Substitutions in a minibinder against triosephosphate isomerase

The target was triosephosphate isomerase from Enterobacteriaceae.

Target sequence: MRHPLVMGNWKLNGSRHMVHELVSNLRKELAGVAGCAVAIAPPEMYIDMAKREAEGSHIMLGAQNVDLNLSGAFTGETSAAMLKDIGAQYIIIGHSERRTYHKESDELIAKKIRGAERAGPDSGSVHR

Starting binder: LLKNISKEPSDLIPLYSGKDSEAYVIKPEDIKKFEGNPSFKKILKIVFDVVKKKNIEILVAEIK

Folding the sequences together gives this model.
């Protein structure tokens, strides 16, 4: 049986207040509810805080973007390994806004997917 | 209620699940496949009510 996931994609919206308010409200309203996966995808700089505030709940964290490289001389980027390290469970790849505003090609999107898969479940024992 | 649900495809690539837990965003017209799932309806309503004032897009995805 296929399982649904409902994810809130924050796009370019976020603050520490917003993280606290939304996670607190979601925890309260989702208490005792199961049978469907739920996630939020705040801007990357807020994922760590959101993850800590969501601990003990069923709320998963996602990231809105990722670099195709796992490490190295790529100043300013965020890798899938970093996102896994802080507890993100999903990455949104191929969002239409990235295709439109950042000119992400199908080839780049495919490379991002492959990079995320290399950092993901098959390599999880390498990271904590 | 469903106005904030994304109509565009994208992939949700898992970091901690097995390879078969890849998810993809589904179109609003296809969401009705989950309308018989009471947990889905309840969670979707909860998420919408919490985020409706914040310009947050809702992605409804199917986990493989």
């Amino acid at each position: 049986m296929r399982h649904p996931l409902v994810m809130g994609n924050w796009k370019l919206n976020g603050s520490r207040h917003m993280v606290h308010e939304l996670v607190s409200n979601l925890r309260k309203e989702l208490a005792g509810v199961a049978g469907c996966a739920v996630a939020i995808a705040p801007p990357e700089m807020y994922i760590d805080m959101a993850k800590r505030e969501a601990e003990g709940s069923h709320i998963m964290l996602g990231a809105q973007n990722v670099d195709l490289n796992l490490s190295g001389a790529f100043t300013g980027e965020t890798s899938a390994a970093m996102l896994k390290d802080i507890g993100a469970q999903y990455i949104i790849i191929g969002h239409s806004e990235r295709r439109t505003y950042h000119k992400e090609s199908d080839e780049l999107i495919a490379k991002k997917i492959r990079g995320a898969e290399r950092a993901g479940p098959d390599s999880g024992s390498v990271h904590r | 209620l469903l106005k904030n649900i994304s109509k565009e495809p994208s992939d949700l690539i898992p970091l901690y699940s097995g390879k078969d837990s890849e998810a993809y965003v589904i179109k609003p017209e296809d969401i009705k496949k989950f309308e018989g799932n009471p947990s889905f309806k309840k969670i979707l309503k909860i998420v919408f009510d919490v985020v409706k004032k914040k310009n947050i897009e809702i992605l409804v995805a199917e986990i493989k």

All structures and effects on binding described here were computed predictions, and none was measured.

The first variant made the substitutions I43V and N55G in the starting binder, the initial parent. I43, in the binder's second helix, lay against target V6, L30, V33, C36 and V38, while the backbone of loop residue N55 hydrogen-bonded to target N13. For this pair, the model expected binding to rise, and the variant became the parent. V43 gave up only V33, G55 kept the backbone bond, and binder K54 reached target L22. Glycine may have eased the loop's turn, but the two effects were not separated.

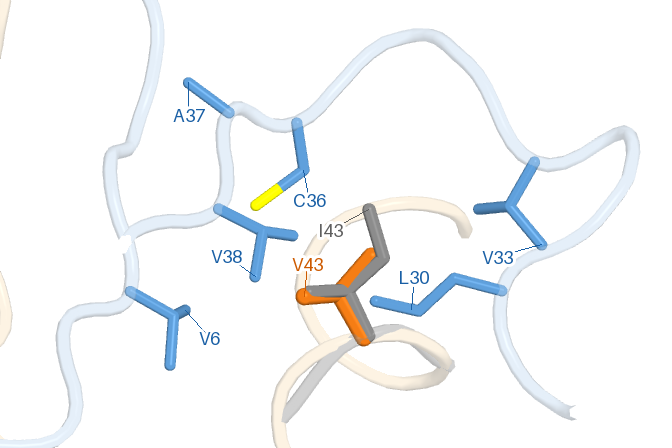
I43V beside target V6, L30, V33, C36 and V38, with the old side chain gray, the new one orange and target residues blue. Each close-up shows one of several predicted models, with close polar atoms joined by dashes; the text counts only contacts that most of the models share.

P14Q and K64R replaced a first-strand proline resting on target Y90 and the terminal lysine touching target R2. Together they yielded a binder predicted to be about equivalent to the parent. Q14 still met Y90, suggesting that this contact did not require proline, while R64 put a positive charge near R2 without evident net cost.

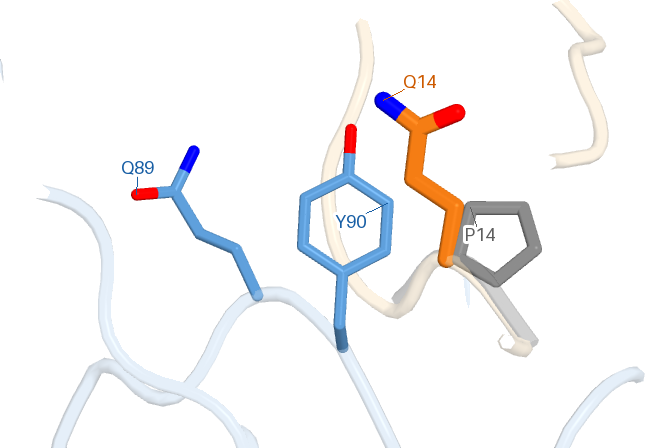
P14Q beside target Q89 and Y90.

S10Y changed a loop serine that grazed target I92 through H95, and V43I restored isoleucine where valine touched target V6, L30, C36 and V38. In the model, this sequence bound about as tightly as the parent. Y10 lay against target I92 and H95 and I43 regained target V33, but binder E8 and Y16 lost target S96 and K84, respectively. Gains and losses may have cancelled.

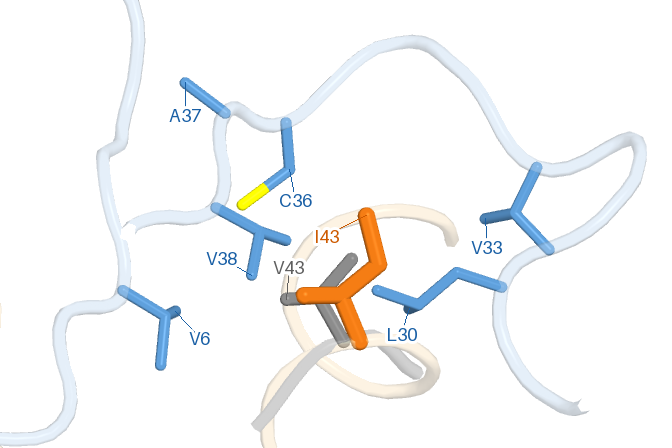
V43I among target V6, L30, V33, C36 and V38.

V50N altered a second-helix valine seated against target L22, N25 and L26, and V60D a third-strand valine that only brushed target L5. This variant was predicted to be a far weaker binder than the parent. N50 kept L26 and hydrogen-bonded to target E29 but left L22 and N25, while D60 had no stable partner. A polar amide probably suited this leucine-rich surface poorly, although aspartate, a poor strand former, could also have done the damage.

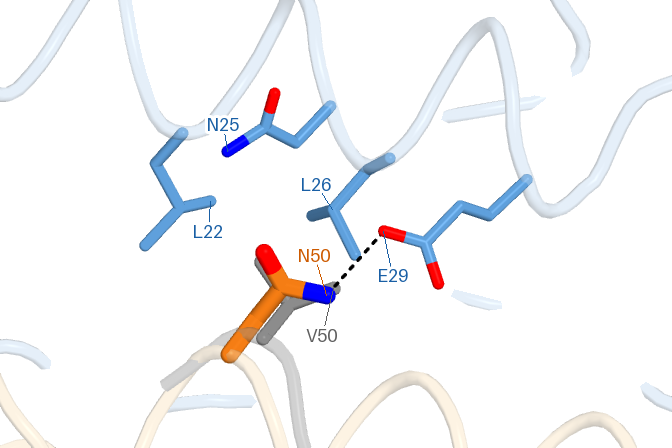
V50N beside target L22, N25, L26 and E29.

P14R replaced the proline on target Y90, and Y16D a loop tyrosine that touched target K84, A88 and Q89 and hydrogen-bonded to the K84 backbone. With both, predicted affinity stayed about where it was. R14 retained Y90, and D16 hydrogen-bonded to Q89. The tyrosine's hold on K84 therefore seemed dispensable.

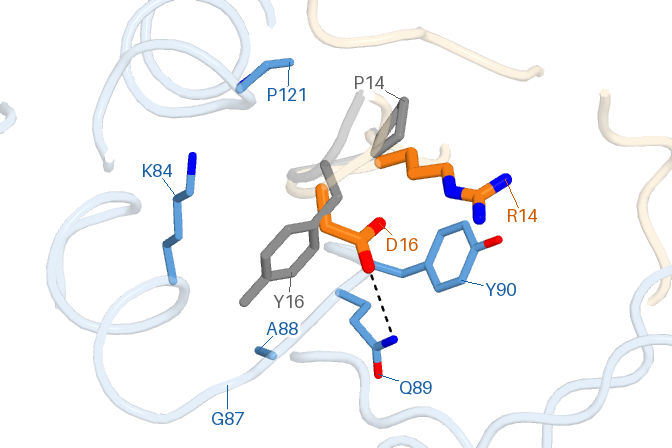
Y16D and P14R near target K84, A88, Q89 and Y90.

S17T and L44Y changed a loop serine against target P121 and a second-helix leucine against target V6. The model's estimate was that they left binding essentially unchanged. T17 touched target Q89 instead, and Y44 remained on V6, so there appeared to be room for a ring at binder position 44, with no clear benefit.

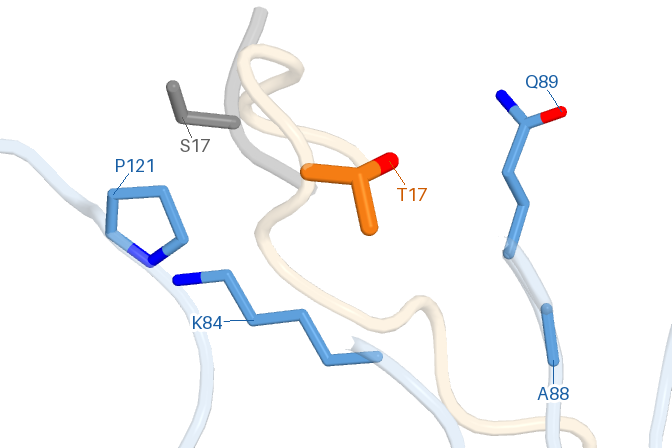
S17T near target K84, A88, Q89 and P121, with the old binder laid onto the new pose.

L15A shortened a loop leucine that contacted target L83, K84, A88, Q89 and I91 and shared a backbone hydrogen bond with Q89. Its companion, E22Y, replaced a glutamate salt-bridged to target R2. The model expected binding to hold. Neither new residue kept a consistent contact with the target, and the contacts did not explain why such losses were tolerated.

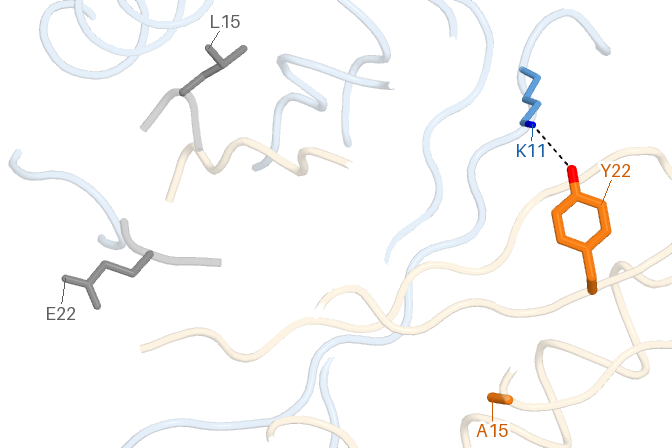
L15A and E22Y, with target K11 drawn and the old binder laid onto the new pose.

L15F changed the same leucine, while E57V replaced a third-strand glutamate that hydrogen-bonded to target N9 and H95 and touched K11. These substitutions yielded a binder computed to be on a par with the parent. F15 met target L83, K84, I91 and G120. V57 lost the side-chain bonds but kept K11 and the backbone pairing with N9, which may have mattered more.

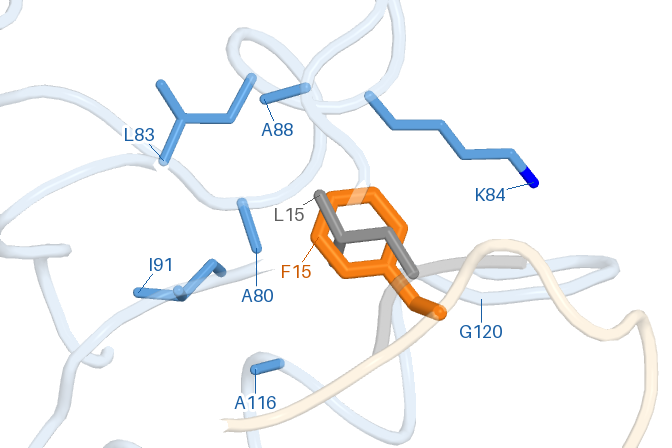
L15F among target L83, K84, I91 and G120.

Y16D, at the tyrosine bonded to target K84, was next combined with V50L, at the valine on target L22, N25 and L26. The resulting sequence was predicted to bind more tightly and became the parent, carrying I43V and N55G with it. L50 touched target N25, L26 and E29, binder V51 took up target L22, and D16 only skimmed target Q89. The longer hydrophobic side chain plausibly fitted the target helix better. Y16D had made little difference alongside P14R, although that did not rule out a contribution here.

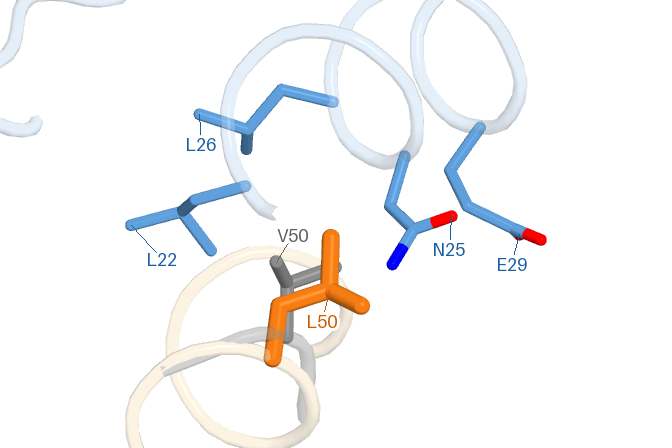
V50L beside target L22, N25, L26 and E29.

A23G removed a second-strand methyl group lying on target Y90, and L50V shortened the leucine on target N25, L26 and E29. This variant was modelled as a weaker binder than the parent. V50 returned to its earlier partners, G23 left Y90, and binder P9 and S10 lost their respective contacts with target S96 and H95. The result fitted a preference for leucine at position 50, but glycine could also have loosened the strand.

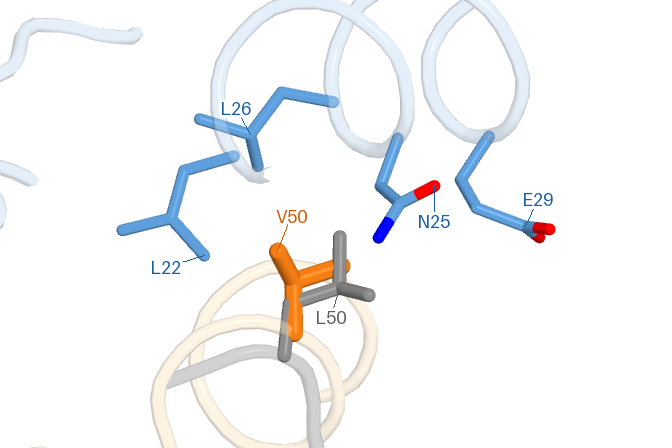
L50V beside target L22, N25, L26 and E29.

F34Y added a hydroxyl to a first-helix ring resting on target H3 and P4, and G55F replaced the glycine whose backbone bonded to target N13. With these, computed affinity fell steeply. Y34 kept only P4. F55 retained the backbone bond but found no packing for its ring, and binder L50 lost target E29. The loop may have needed a shape that glycine or asparagine adopts more readily than phenylalanine.

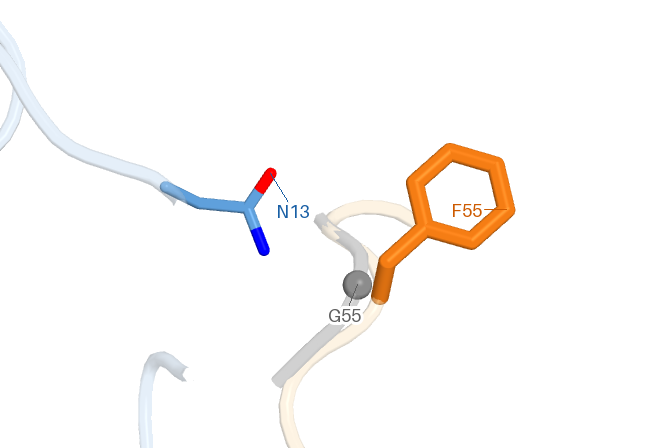
G55F beside target N13.

I56L altered a loop isoleucine against target G8, W10 and M18, and K64Y a lysine now only grazing target M1 and R2. The model expected binding to fall. L56 exchanged G8 for target N13, Y64 settled on R2, and binder K33 came near that like-charged arginine. Isoleucine's branching may have fitted the site better, though repulsion near R2 was another possible cause.

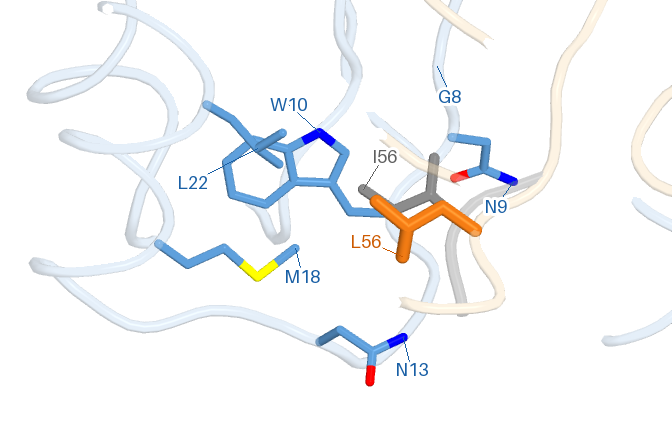
I56L among target G8, W10, N13 and M18.

S10D and A23V replaced the serine on target H95 and the alanine on target Y90. Applied to the parent, they yielded a looser binder in the prediction. D10 added target I92 and V23 kept Y90, but binder P9 lost its backbone bond to target S96 and binder I63 left Y90. Either the new charge or the added bulk may have displaced these neighbours.

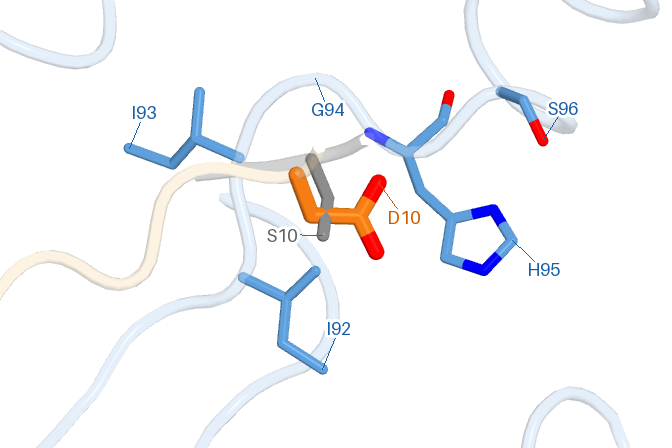
S10D beside target I92, H95 and S96.

L15S put a small polar residue in place of the leucine spanning target L83, K84, A88, Q89 and I91, and V43M lengthened the valine on target V6, L30, C36 and V38. This sequence was computed to bind more loosely. S15 hydrogen-bonded to the A88 backbone but lost L83 and K84, while M43 kept the valine's partners. Since alanine had been tolerated at position 15, lost packing alone was an incomplete explanation, and crowding by methionine remained possible.

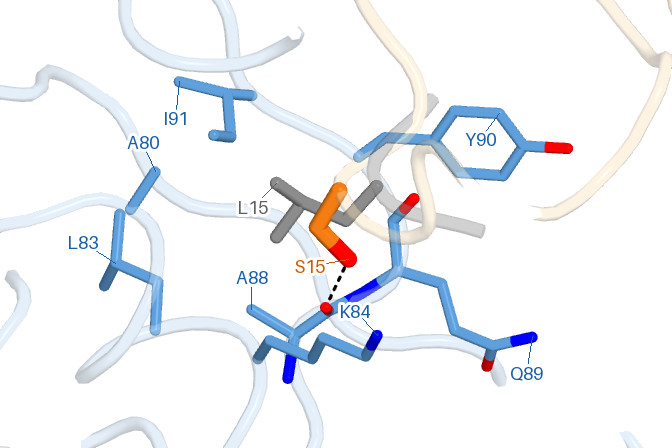
L15S among target L83, K84, A88, Q89 and I91.

F34Y, at the ring on target H3 and P4, was paired with E62D, at a third-strand glutamate touching target R2. This variant was much like the parent in predicted binding. Y34 kept both partners, and D62 formed a salt bridge with R2. Tolerance of tyrosine here suggested, without proving, that G55F lay behind the earlier steep fall.

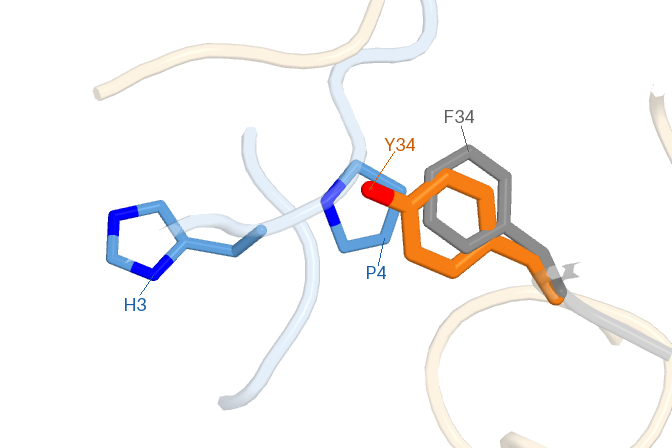
F34Y beside target H3 and P4.

E57D shortened the glutamate bonded to target N9 and H95, and I63M replaced a third-strand isoleucine against target H3, L5 and Y90. With both, modelled affinity remained about level. D57 traded its side-chain hydrogen bonds for a salt bridge to target K11, and M63 lost Y90. Their backbone bonds to N9 and H3 survived, which probably helped keep the strand in place.

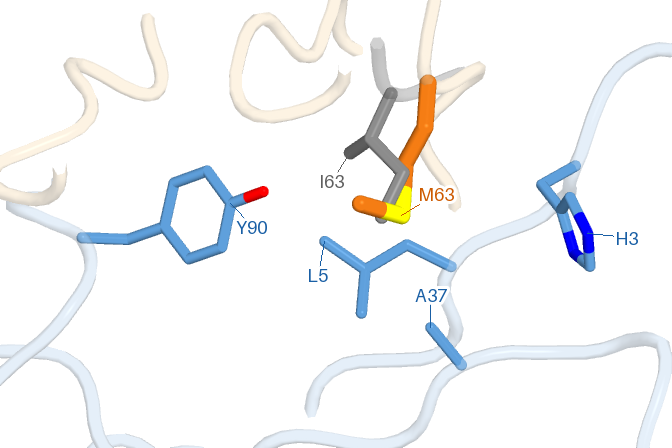
I63M near target H3, L5 and Y90.

K54I changed a loop lysine lying on target M18, and V60T the valine that brushed target L5. The model's estimate was that they weakened binding. Both new residues kept those contacts, but binder G55 lost its bond to target N13, and binder L50 and V51 left target E29 and L22. A branched residue at position 54 may have disturbed the end of the helix, though a cost from threonine could not be excluded.

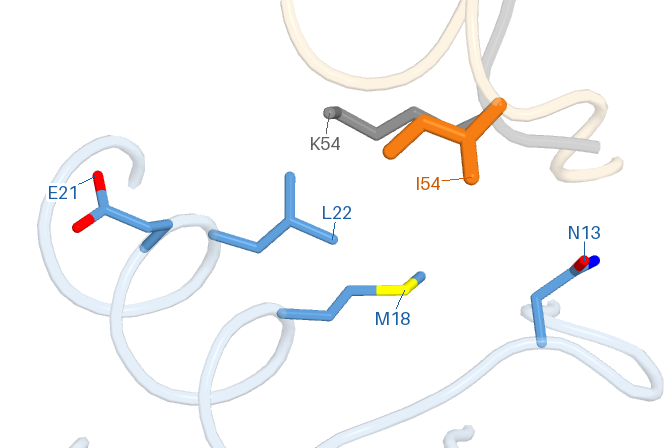
K54I near target N13, M18, E21 and L22.

L12F enlarged a first-strand leucine set among target M7, Y90 and I92, and L44V shortened a leucine by now only marginally touching target V6. The model expected binding to drop. F12 kept only I92, binder A23 lost Y90, and V44 stayed marginal. The ring probably fitted poorly where leucine had bridged target strands, although it was not tested alone.

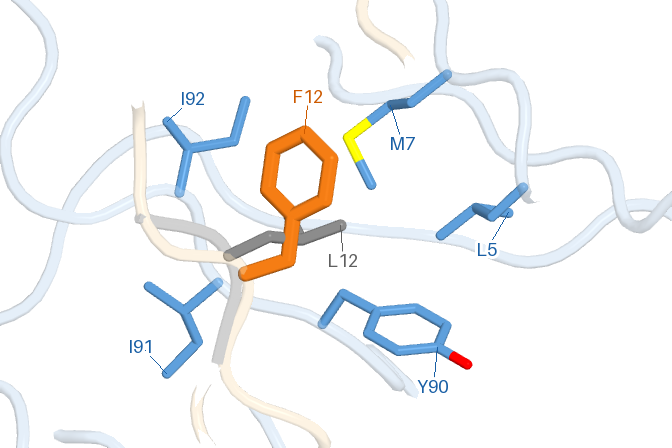
L12F among target M7, Y90 and I92.

The best design overall was the ninth variant, which carried Y16D, I43V, V50L and N55G. It was predicted to bind far better than the starting binder, and its interface was modelled with confidence.

Final binder: LLKNISKEPSDLIPLDSGKDSEAYVIKPEDIKKFEGNPSFKKVLKIVFDLVKKKGIEILVAEIK

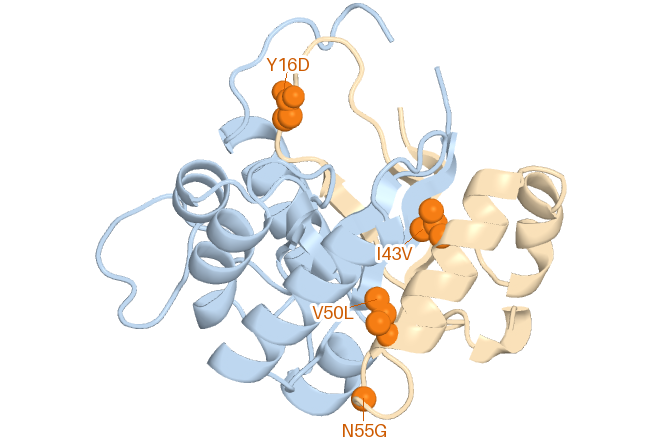
The final complex, with the target pale blue, the binder pale orange and the side chains that differ from the start as orange spheres.

The predictions favored a binder that paired with the target's strands through its backbone and covered the adjacent hydrophobic surface with a helix. Binder D11, I13 and L15 paired with target I93, I91 and Q89, while binder E57, L59, A61 and I63 paired with target N9, M7, L5 and H3. The bond from binder P9 to target S96 was often missing in variants predicted to be weaker. Along the helix, binder F40, V43, I46, V47, L50 and V51 supplied hydrophobic side chains to the surface around target V6, L22, L26 and L30.

Because substitutions came in pairs, the preferences at single binder positions remained inferences. The predictions favored leucine at 12 and 50, valine or isoleucine at 43, alanine at 23, and lysine, glycine and isoleucine at 54 to 56. Positions 14, 16, 57, 62 and 63 appeared more forgiving, and new salt bridges brought no net gain. The clearest things to avoid were a bulky ring at 55 and the combination of a polar residue at 50 with an acid at 60.